Mutational analysis of a minibinder against a bacterial Rrf2 family transcriptional regulator

Target sequence (possibly a single domain): MFSQTVEYALRAMATLASHPDNQFCPAPRIAEVAQIPASYLSKVLKHLVDAGLLRGQRGPGGGFMLRRPASEISIWDVVEAVDPIRRIKTCPLDLGAHKTNLCPLHRKLDNVLADMEKAFKEATLSEMMNQPGYPQPLCDFVNSTPAPAVEGRTPLA

Starting binder sequence: SSLKEVLKEFEEQLDNLPDENPFYLYLIKRLMKAVFEELEEQRKKKSKKEMVKFLQIAFADLKYILKEQNTNPSPKIEEPIMQAYKDAEEVILQ

Here is the predicted structure of the unmutated complex.
């Protein structure tokens, strides 16, 4: 979930959301605007197409475009397409005797992941672009907002 | 000299890493906060020796969960995590 792949995916999606509606954007242009290494971008775009978030077209005038409006795409949709959150379903240490002592800890840790999942599902790509700073890194390429970009908080755990 | 102070110092160290992935920094801070909240609760119930063992397990669990999210702490993040572990152990043994 928190890999460079997610950051690049969000940059690519934001670039395409800013591109004129119903026009394909060539991959080299996406790489330039989003500041993504070209080889890395090809992997990201494939995942986004496979997840049904992008449409691709070959040939002159081809490239990539959003399949849905940015207001209908959640941050969760993008994250799940490229590097999903892995929830805690079993004891990570696989120790039966420790389950009774560690269940409260595992519940607290899973609640952190659940809160992040909920926040991503409630945030749209368009909201992210209109409220620079959430997530913080994407603000730098969309709009250079210094200190105040994001409060850096999600809903409380 | 308290678990709350150890956590606060950890969070401040991560806040001074401006070039790291902020989603990753946010996740680590939230997970560490959850670990320290549980340390406080268990400290009311456990001896010092039991707490040292619980601390070891809790941090091993934290590292496992970060690994499951396809993340590996960079050296810049690994060092503060290990320092928080050592400082928490010191507080528990006081």
């Amino acid at each position: 979930m928190f890999s460079q792949t997610v950051e690049y995916a969000l940059r690519a999606m934001a670039t395409l959301a800013s591109h004129p509606d119903n026009q394909f954007c060539p991959a080299p242009r996406i790489a330039e605007v989003a500041q993504i290494p070209a080889s890395y971008l090809s992997k990201v775009l494939k995942h986004l197409v496979d997840a049904g978030l992008l449409r691709g077209q070959r040939g002159p005038g081809g490239g990539f475009m959003l399949r849905r409006p940015a207001s209908e795409i959640s941050i969760w949709d993008v994250v799940e397409a490229v590097d999903p959150i892995r929830r805690i379903k079993t004891c990570p240490l696989d120790l039966g005797a420790h389950k009774t002592n560690l269940c409260p800890l595992h519940r607290k840790l899973d609640n952190v992941l659940a809160d992040m999942e909920k926040a991503f599902k409630e945030a749209t790509l368009s909201e992210m672009m209109n409220q620079p700073g959430y997530p913080q890194p994407l603000c730098d390429f969309v709009n250079s907002t210094p200190a105040p970009a994001v409060e850096g908080r999600t809903p409380l755990a | 000299s308290s678990l709350k102070e150890v956590l606060k110092e950890f969070e401040e160290q991560l806040d001074n890493l401006p070039d790291e992935n902020p989603f990753y920094l946010y996740l680590i801070k939230r997970l560490m906060k959850a670990v320290f909240e549980e340390l406080e609760e268990q400290r009311k119930k456990k001896s010092k020796k039991e707490m040292v063992k619980f601390l070891q397990i809790a941090f091993a669990d934290l590292k496992y969960i970060l690994k499951e999210q396809n993340t590996n702490p960079s050296p810049k993040i690994e060092e503060p995590i290990m320092q928080a572990y050592k400082d928490a152990e010191e507080v528990i043994l006081q």

All structures and binding outcomes described here come from computation, not from measurement.

Mutant 1. Against the target, the P22R/F23M/L27I form is predicted to perform on a par with the baseline, initially the starting binder. All three sites lie in binder helix 2. Pro22 packs against the target's Gln136 and Pro137, whereas Arg22 forms a salt bridge with its Asp140. Met23 keeps target Phe2 but trades Leu10 and Pro135 for Val6, and Ile27 retains target Phe2 and Met116 while adding Met1. Gains and losses may cancel, and the mutations are not kept.

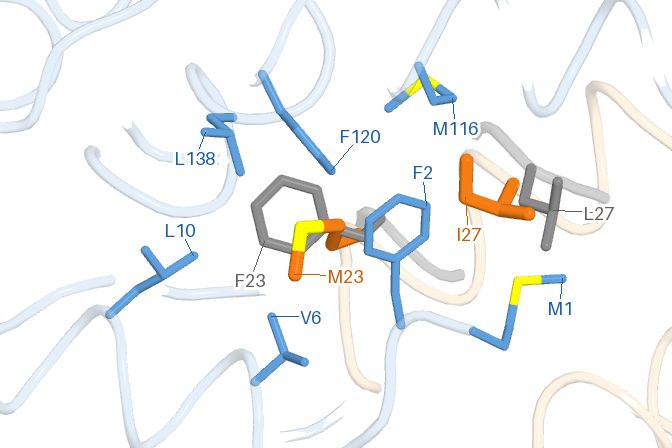
F23M and L27I beside target Met1, Phe2, Val6, Leu10 and Met116, with old side chains gray, new ones orange and target residues blue. Here and below, any dashes link polar atoms that lie close in one sampled model; the description keeps to bonds found in a majority of the models.

Mutant 2. All told, the Y24I/L31I/A58G variant is expected to bind about as well as the baseline. In helix 2, Ile24 only grazes the target's Phe2, against which Tyr24 packs, and Ile31 holds target Leu109 but lets go of Val112. Position 58, in helix 3, lies at the fringe of target Leu105 as either alanine or glycine. Some packing is lost elsewhere, perhaps offset as binder Asp61 and Gln69 settle against target Leu109 and Met1, respectively. The baseline stands.

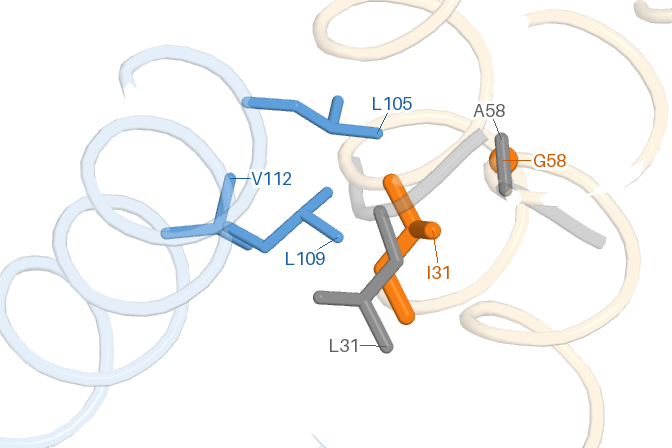
L31I and A58G with target Leu105, Leu109 and Val112.

Mutant 3. Once Y64D is in the sequence, predicted affinity is essentially unchanged. Tyr64, in binder helix 3, rests on the target's Pro92, while the short, charged aspartate finds no lasting partner. The pose shifts, and binder Glu68 comes against target Arg86. The ring-on-proline contact is either dispensable or compensated by this rearrangement. Tyr64 is retained.

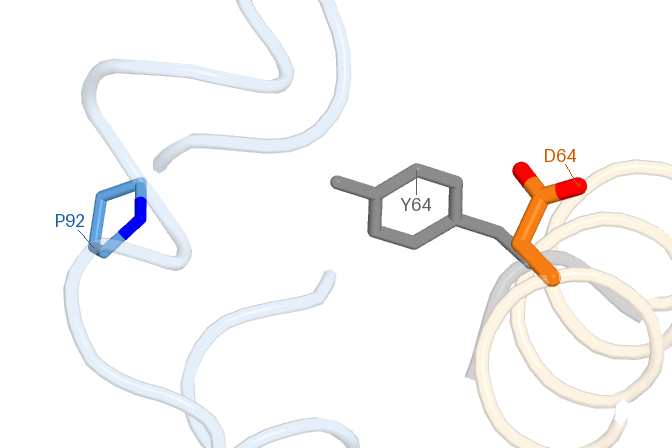
Y64D and target Pro92.

Mutant 4. The Q69F form is predicted to perform worse than the baseline. Gln69, in helix 3, packs on the target's Arg86, hydrogen-bonds to that residue's backbone, and pairs its own backbone with that of target Met1. Phe69 instead pairs with the backbone of target Phe2 and packs among Phe2, Ile85, Leu113 and Met116. Meanwhile, binder Phe23 and Tyr26 lose target Leu10 and Met116, respectively. The added hydrophobic contact apparently does not repay the lost Arg86 bond and the disturbed packing, and Gln69 stays.

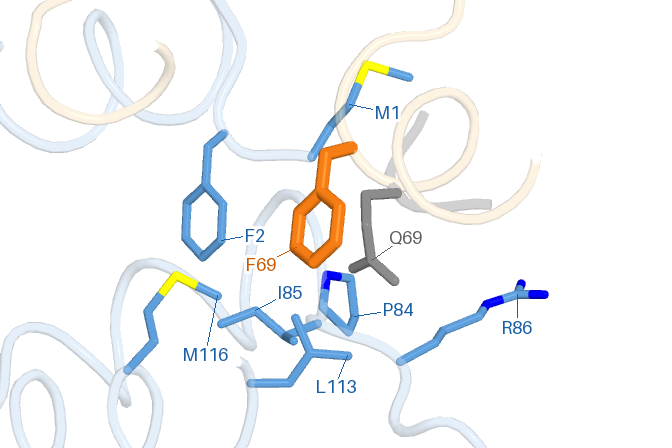
Q69F among target Met1, Phe2, Ile85, Arg86, Leu113 and Met116.

Mutant 5. Overall, the R30K/A34V/E41M variant binds much like the baseline in the model. Along helix 2, Lys30 keeps the packing of Arg30 on target Val112 but not its salt bridge with Asp115. Met41 gives up the salt bridge from Glu41 to target Lys108 and makes no stable contact. The larger Val34 reaches target Leu109 as well as Lys108, and binder Leu27 and Gln69 both gain target Leu113. Either these salt bridges contribute little or the extra packing replaces them. None of the mutations is adopted.

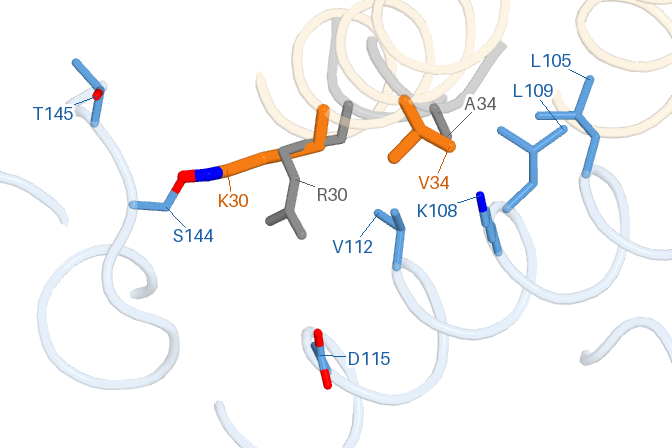
A34V and R30K with target Lys108, Leu109, Val112 and Asp115.

Mutant 6. With L27I/E38K/Q69S in the sequence, predicted affinity is far lower. No reliable bound arrangement emerges, so the new contacts cannot be described. In the baseline, Leu27 packs on target Phe2 and Met116, Glu38 on Pro104, Leu105 and Lys108, and Gln69 engages Met1 and Arg86. L27I is tolerated within mutant 1, so the likelier causes are the positive charge placed beside target Lys108 and a serine that may be too short to reach Arg86. The effects are not separated, and the set is discarded.

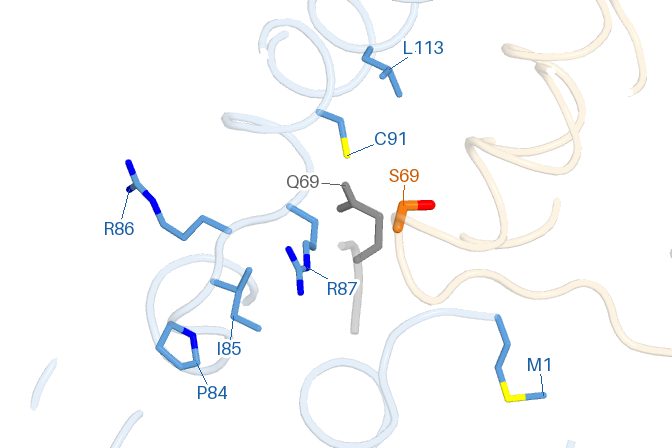
Q69S with target Met1, Ile85, Arg86 and Leu113.

Mutant 7. The K46R form is computed to perform level with the baseline. Lys46, in a binder loop, only brushes the target's Asn101, and Arg46 has no persistent contact. An exchange that preserves charge at the edge of the interface plausibly alters little, and the lysine remains.

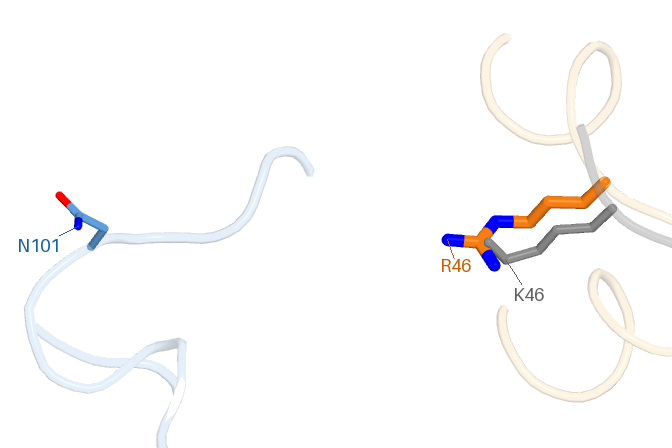
K46R near target Asn101.

Mutant 8. On balance, the Y24K variant is predicted to bind the target more strongly. Lys24, in helix 2, makes only glancing contact with target Phe2, where the tyrosine ring packs. Elsewhere, binder Leu27 gains target Met1 and binder Gln69 gains target Leu113. A flexible side chain may let these neighbors settle more closely, but mutant 5 also adds packing on Leu113 without benefit, so the contacts do not fully explain the gain. Y24K becomes the baseline.

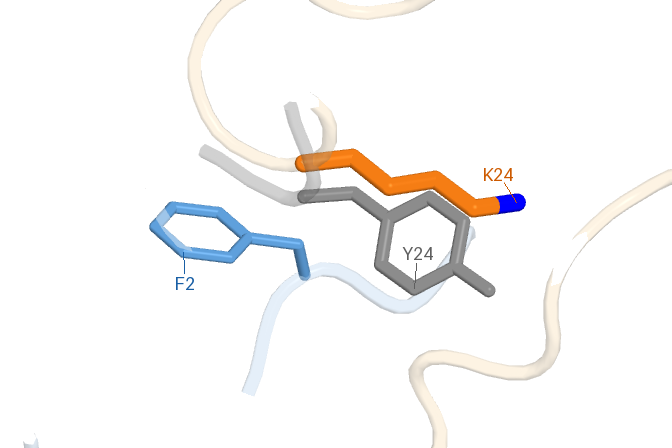
Y24K beside target Phe2.

Mutant 9. Once E38K is introduced, expected affinity is lower. In the Y24K baseline, Glu38 of helix 2 packs on target Pro104, Leu105 and Lys108 and forms a salt bridge with the last. Lys38 keeps Pro104 and Leu105 but loses Lys108, which pairs with binder Glu37 instead. The reversed charge probably repels the target lysine, an effect that may also contribute in mutant 6. Glu38 is kept.

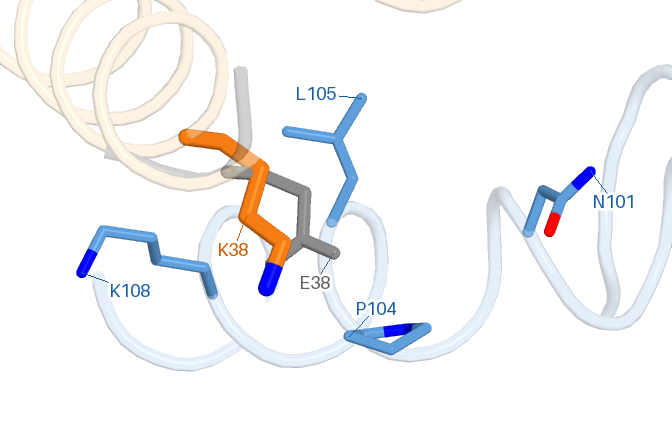
E38K with target Pro104, Leu105 and Lys108.

Mutant 10. Against the target, the P22K/F23H/Q69R form is predicted to fall short of the baseline. Position 22 now has no regular contact as either proline or lysine. His23 keeps target Phe2, adds Pro137, Asp140 and Phe141, and hydrogen-bonds to the backbones of Pro137 and Phe141. Arg69 preserves the interactions with target Arg86 but loses the Met1 backbone pairing and the Leu113 packing. Those losses, or a positive charge next to Arg86, may outweigh the new histidine contacts, although no single mutation can be blamed. The baseline is unchanged.

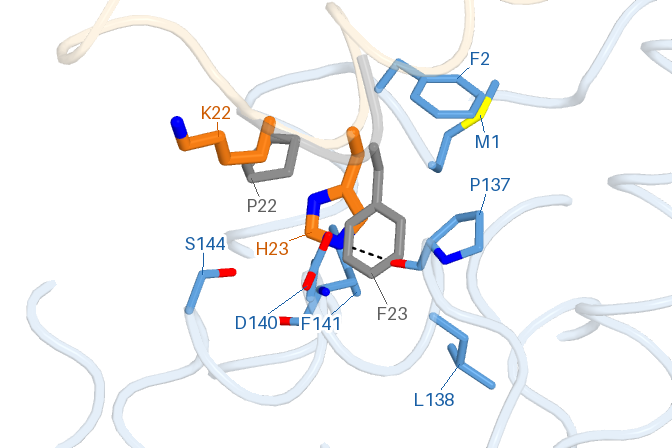
F23H and P22K with target Phe2, Pro137, Asp140 and Phe141.

Mutant 11. All told, the F23H/I65D/N70W variant is modelled to bind far more weakly. Here His23 packs only on target Phe2, as Phe23 does. In helix 3, Ile65 lies against target Ile88 and Leu109, and Asp65 retains only Ile88. In the following loop, Trp70 forfeits the hydrogen bond and packing between Asn70 and target Asp83 and scarcely reaches Met1. Binder Tyr26 and Gln69 also lose target Met116 and Leu113, respectively. A carboxylate against a hydrophobic surface and a missing polar anchor could each be costly, and the set is dropped.

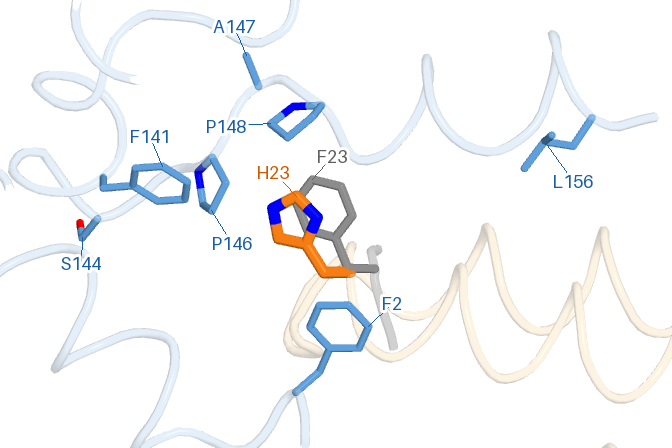
F23H with target Phe2, Phe141 and Ser144.

Mutant 12. With A34G/E38A/K46H in place, computed affinity is lower. Gly34 largely withdraws from target Lys108, on which Ala34 packs. Ala38 still touches Lys108 but loses the salt bridge, along with target Pro104 and Leu105. His46 keeps the hydrogen bond that Lys46 makes to target Asn101 in this baseline, though not the packing. Binder Glu37 again pairs with Lys108, and binder Arg30 leaves target Val112. The result fits a role for Glu38, but glycine may also destabilize helix 2. The mutations are not carried forward.

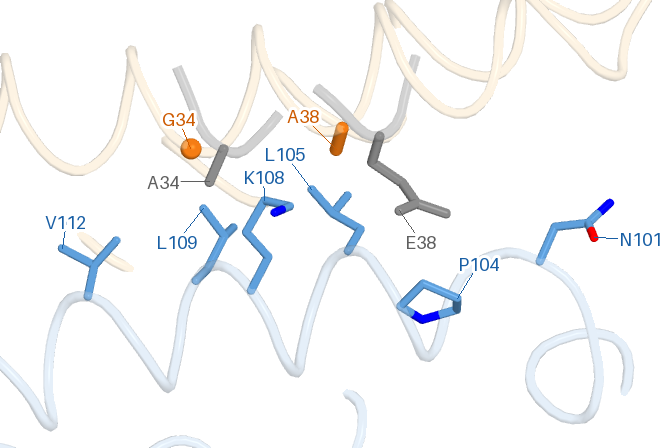
E38A and A34G with target Pro104, Leu105, Lys108 and Leu109.

Mutant 13. The D61I form is predicted to perform less well than the baseline. Asp61, in helix 3, packs on target Leu93 and His106 and hydrogen-bonds to the histidine. Ile61 keeps the packing and adds target Pro92, but its side chain cannot form the bond. A new salt bridge from binder Glu68 to target Arg86 does not make up the difference. His106 seems to favor a polar partner here, and Asp61 stays.

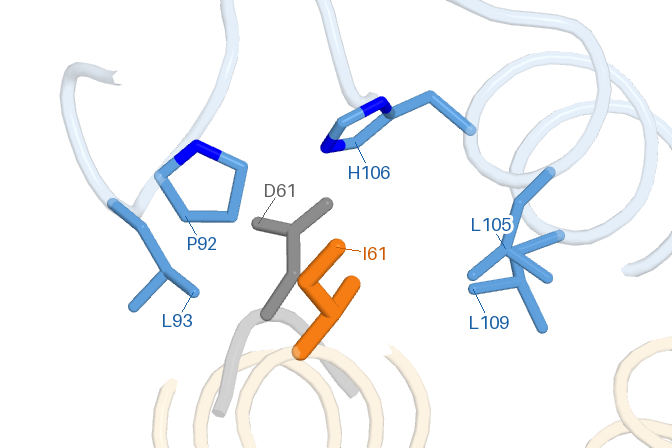
D61I with target Pro92, Leu93 and His106.

Mutant 14. Taken as a whole, the N21S/I57Y/D61S variant is expected to bind more strongly. In helix 3, Ile57 packs on target His98 and Leu102, whereas Tyr57 lies against Leu93, Leu105 and His106 and hydrogen-bonds to His106. Ser61 gives up target Leu93 but keeps the His106 bond, and binder Ala58 gains target Leu105. Ser21, in a loop, merely skims target Glu7, where Asn21 has no stable contact. The small serine at 61 may leave room for the tyrosine while still satisfying the histidine, though the contributions are not isolated. All three mutations join Y24K in the baseline.

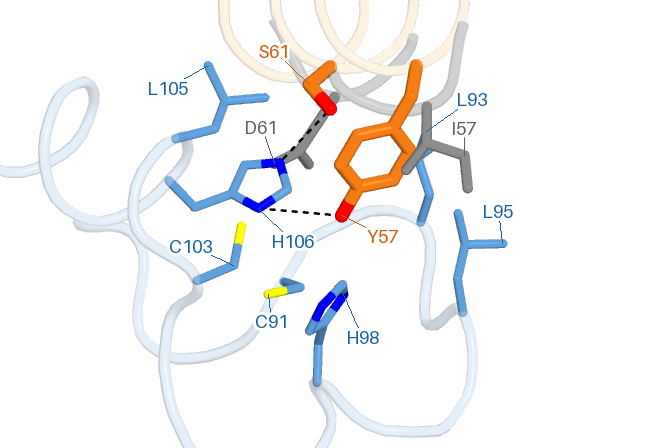
I57Y and D61S with target Leu93, His98, Leu105 and His106.

Mutant 15. Once F23M/L27F/I65V is in the sequence, predicted affinity is higher. In this baseline, Phe23 contacts target Phe2, Leu10, Phe120, Leu138, Cys139 and Val142, while Met23 packs on Phe2, Phe120 and Pro137. Phe27 keeps the hold of Leu27 on target Phe2 and Met116 and extends to Met1, Val112 and Leu113. Val65 retains target Leu109 but releases Ile88 and Pro92. Binder Lys24 and Thr71 now pack on target Phe2, and Thr71 also hydrogen-bonds to its backbone. The ring at 27 plausibly fills this hydrophobic patch better, with smaller neighbors making room, but the credit belongs to the set, which is retained.

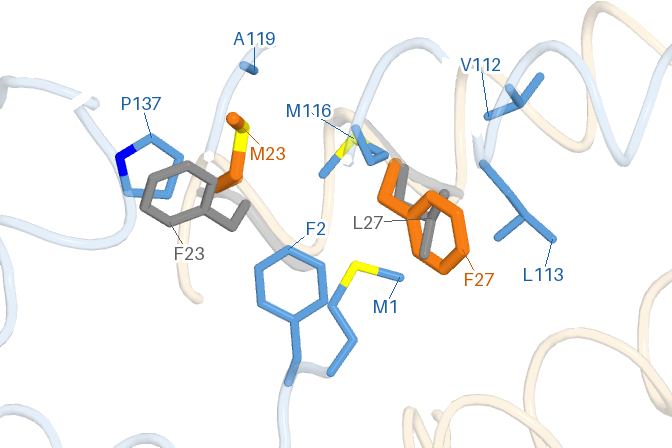
F23M and L27F, with the previous binder superimposed on the new pose, beside target Met1, Phe2, Val112, Leu113, Met116 and Pro137.

The best design overall is mutant 15, which differs from the start by N21S/F23M/Y24K/L27F/I57Y/D61S/I65V. It is predicted to bind far better than the starting binder, and its interface is modelled with confidence.

Final binder sequence: SSLKEVLKEFEEQLDNLPDESPMKLYFIKRLMKAVFEELEEQRKKKSKKEMVKFLQYAFASLKYVLKEQNTNPSPKIEEPIMQAYKDAEEVILQ

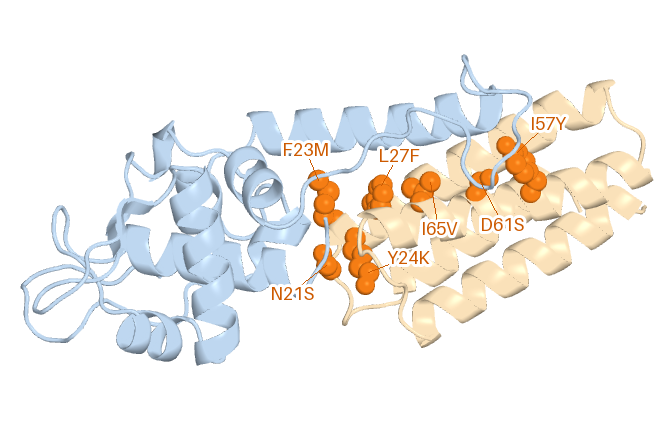
The whole final complex, with the target pale blue, the binder pale orange and side chains that differ from the start shown as orange spheres.

For this target, the predictions favor a hydrophobic binder surface held in place by specific polar contacts. Nonpolar side chains at binder positions 23, 27, 31 and 65 cover the target's Met1, Phe2, Leu109, Val112, Leu113, Met116 and Phe120, with the best combination pairing an aromatic ring at 27 with methionine at 23 and valine at 65. At position 24, lysine is preferred to tyrosine. Around this core, the models favor glutamate at 38 for target Lys108, and tyrosine at 57 together with a small hydrogen-bonding residue at 61 for target His106. They also favor glutamine at 69 for the target's Met1 and Arg86 backbones, since every mutant that replaces it is predicted to be weaker, and the best design keeps Asn70 bonded to target Asp83. Binder positions 22, 41, 46 and 64 appear more tolerant. The changes to avoid are a positive charge at 38, a nonpolar residue at 61 and an aromatic replacement for Gln69. Aspartate at 65, tryptophan at 70 and glycine at 34 are also suspect, although each is seen only in combination with other mutations.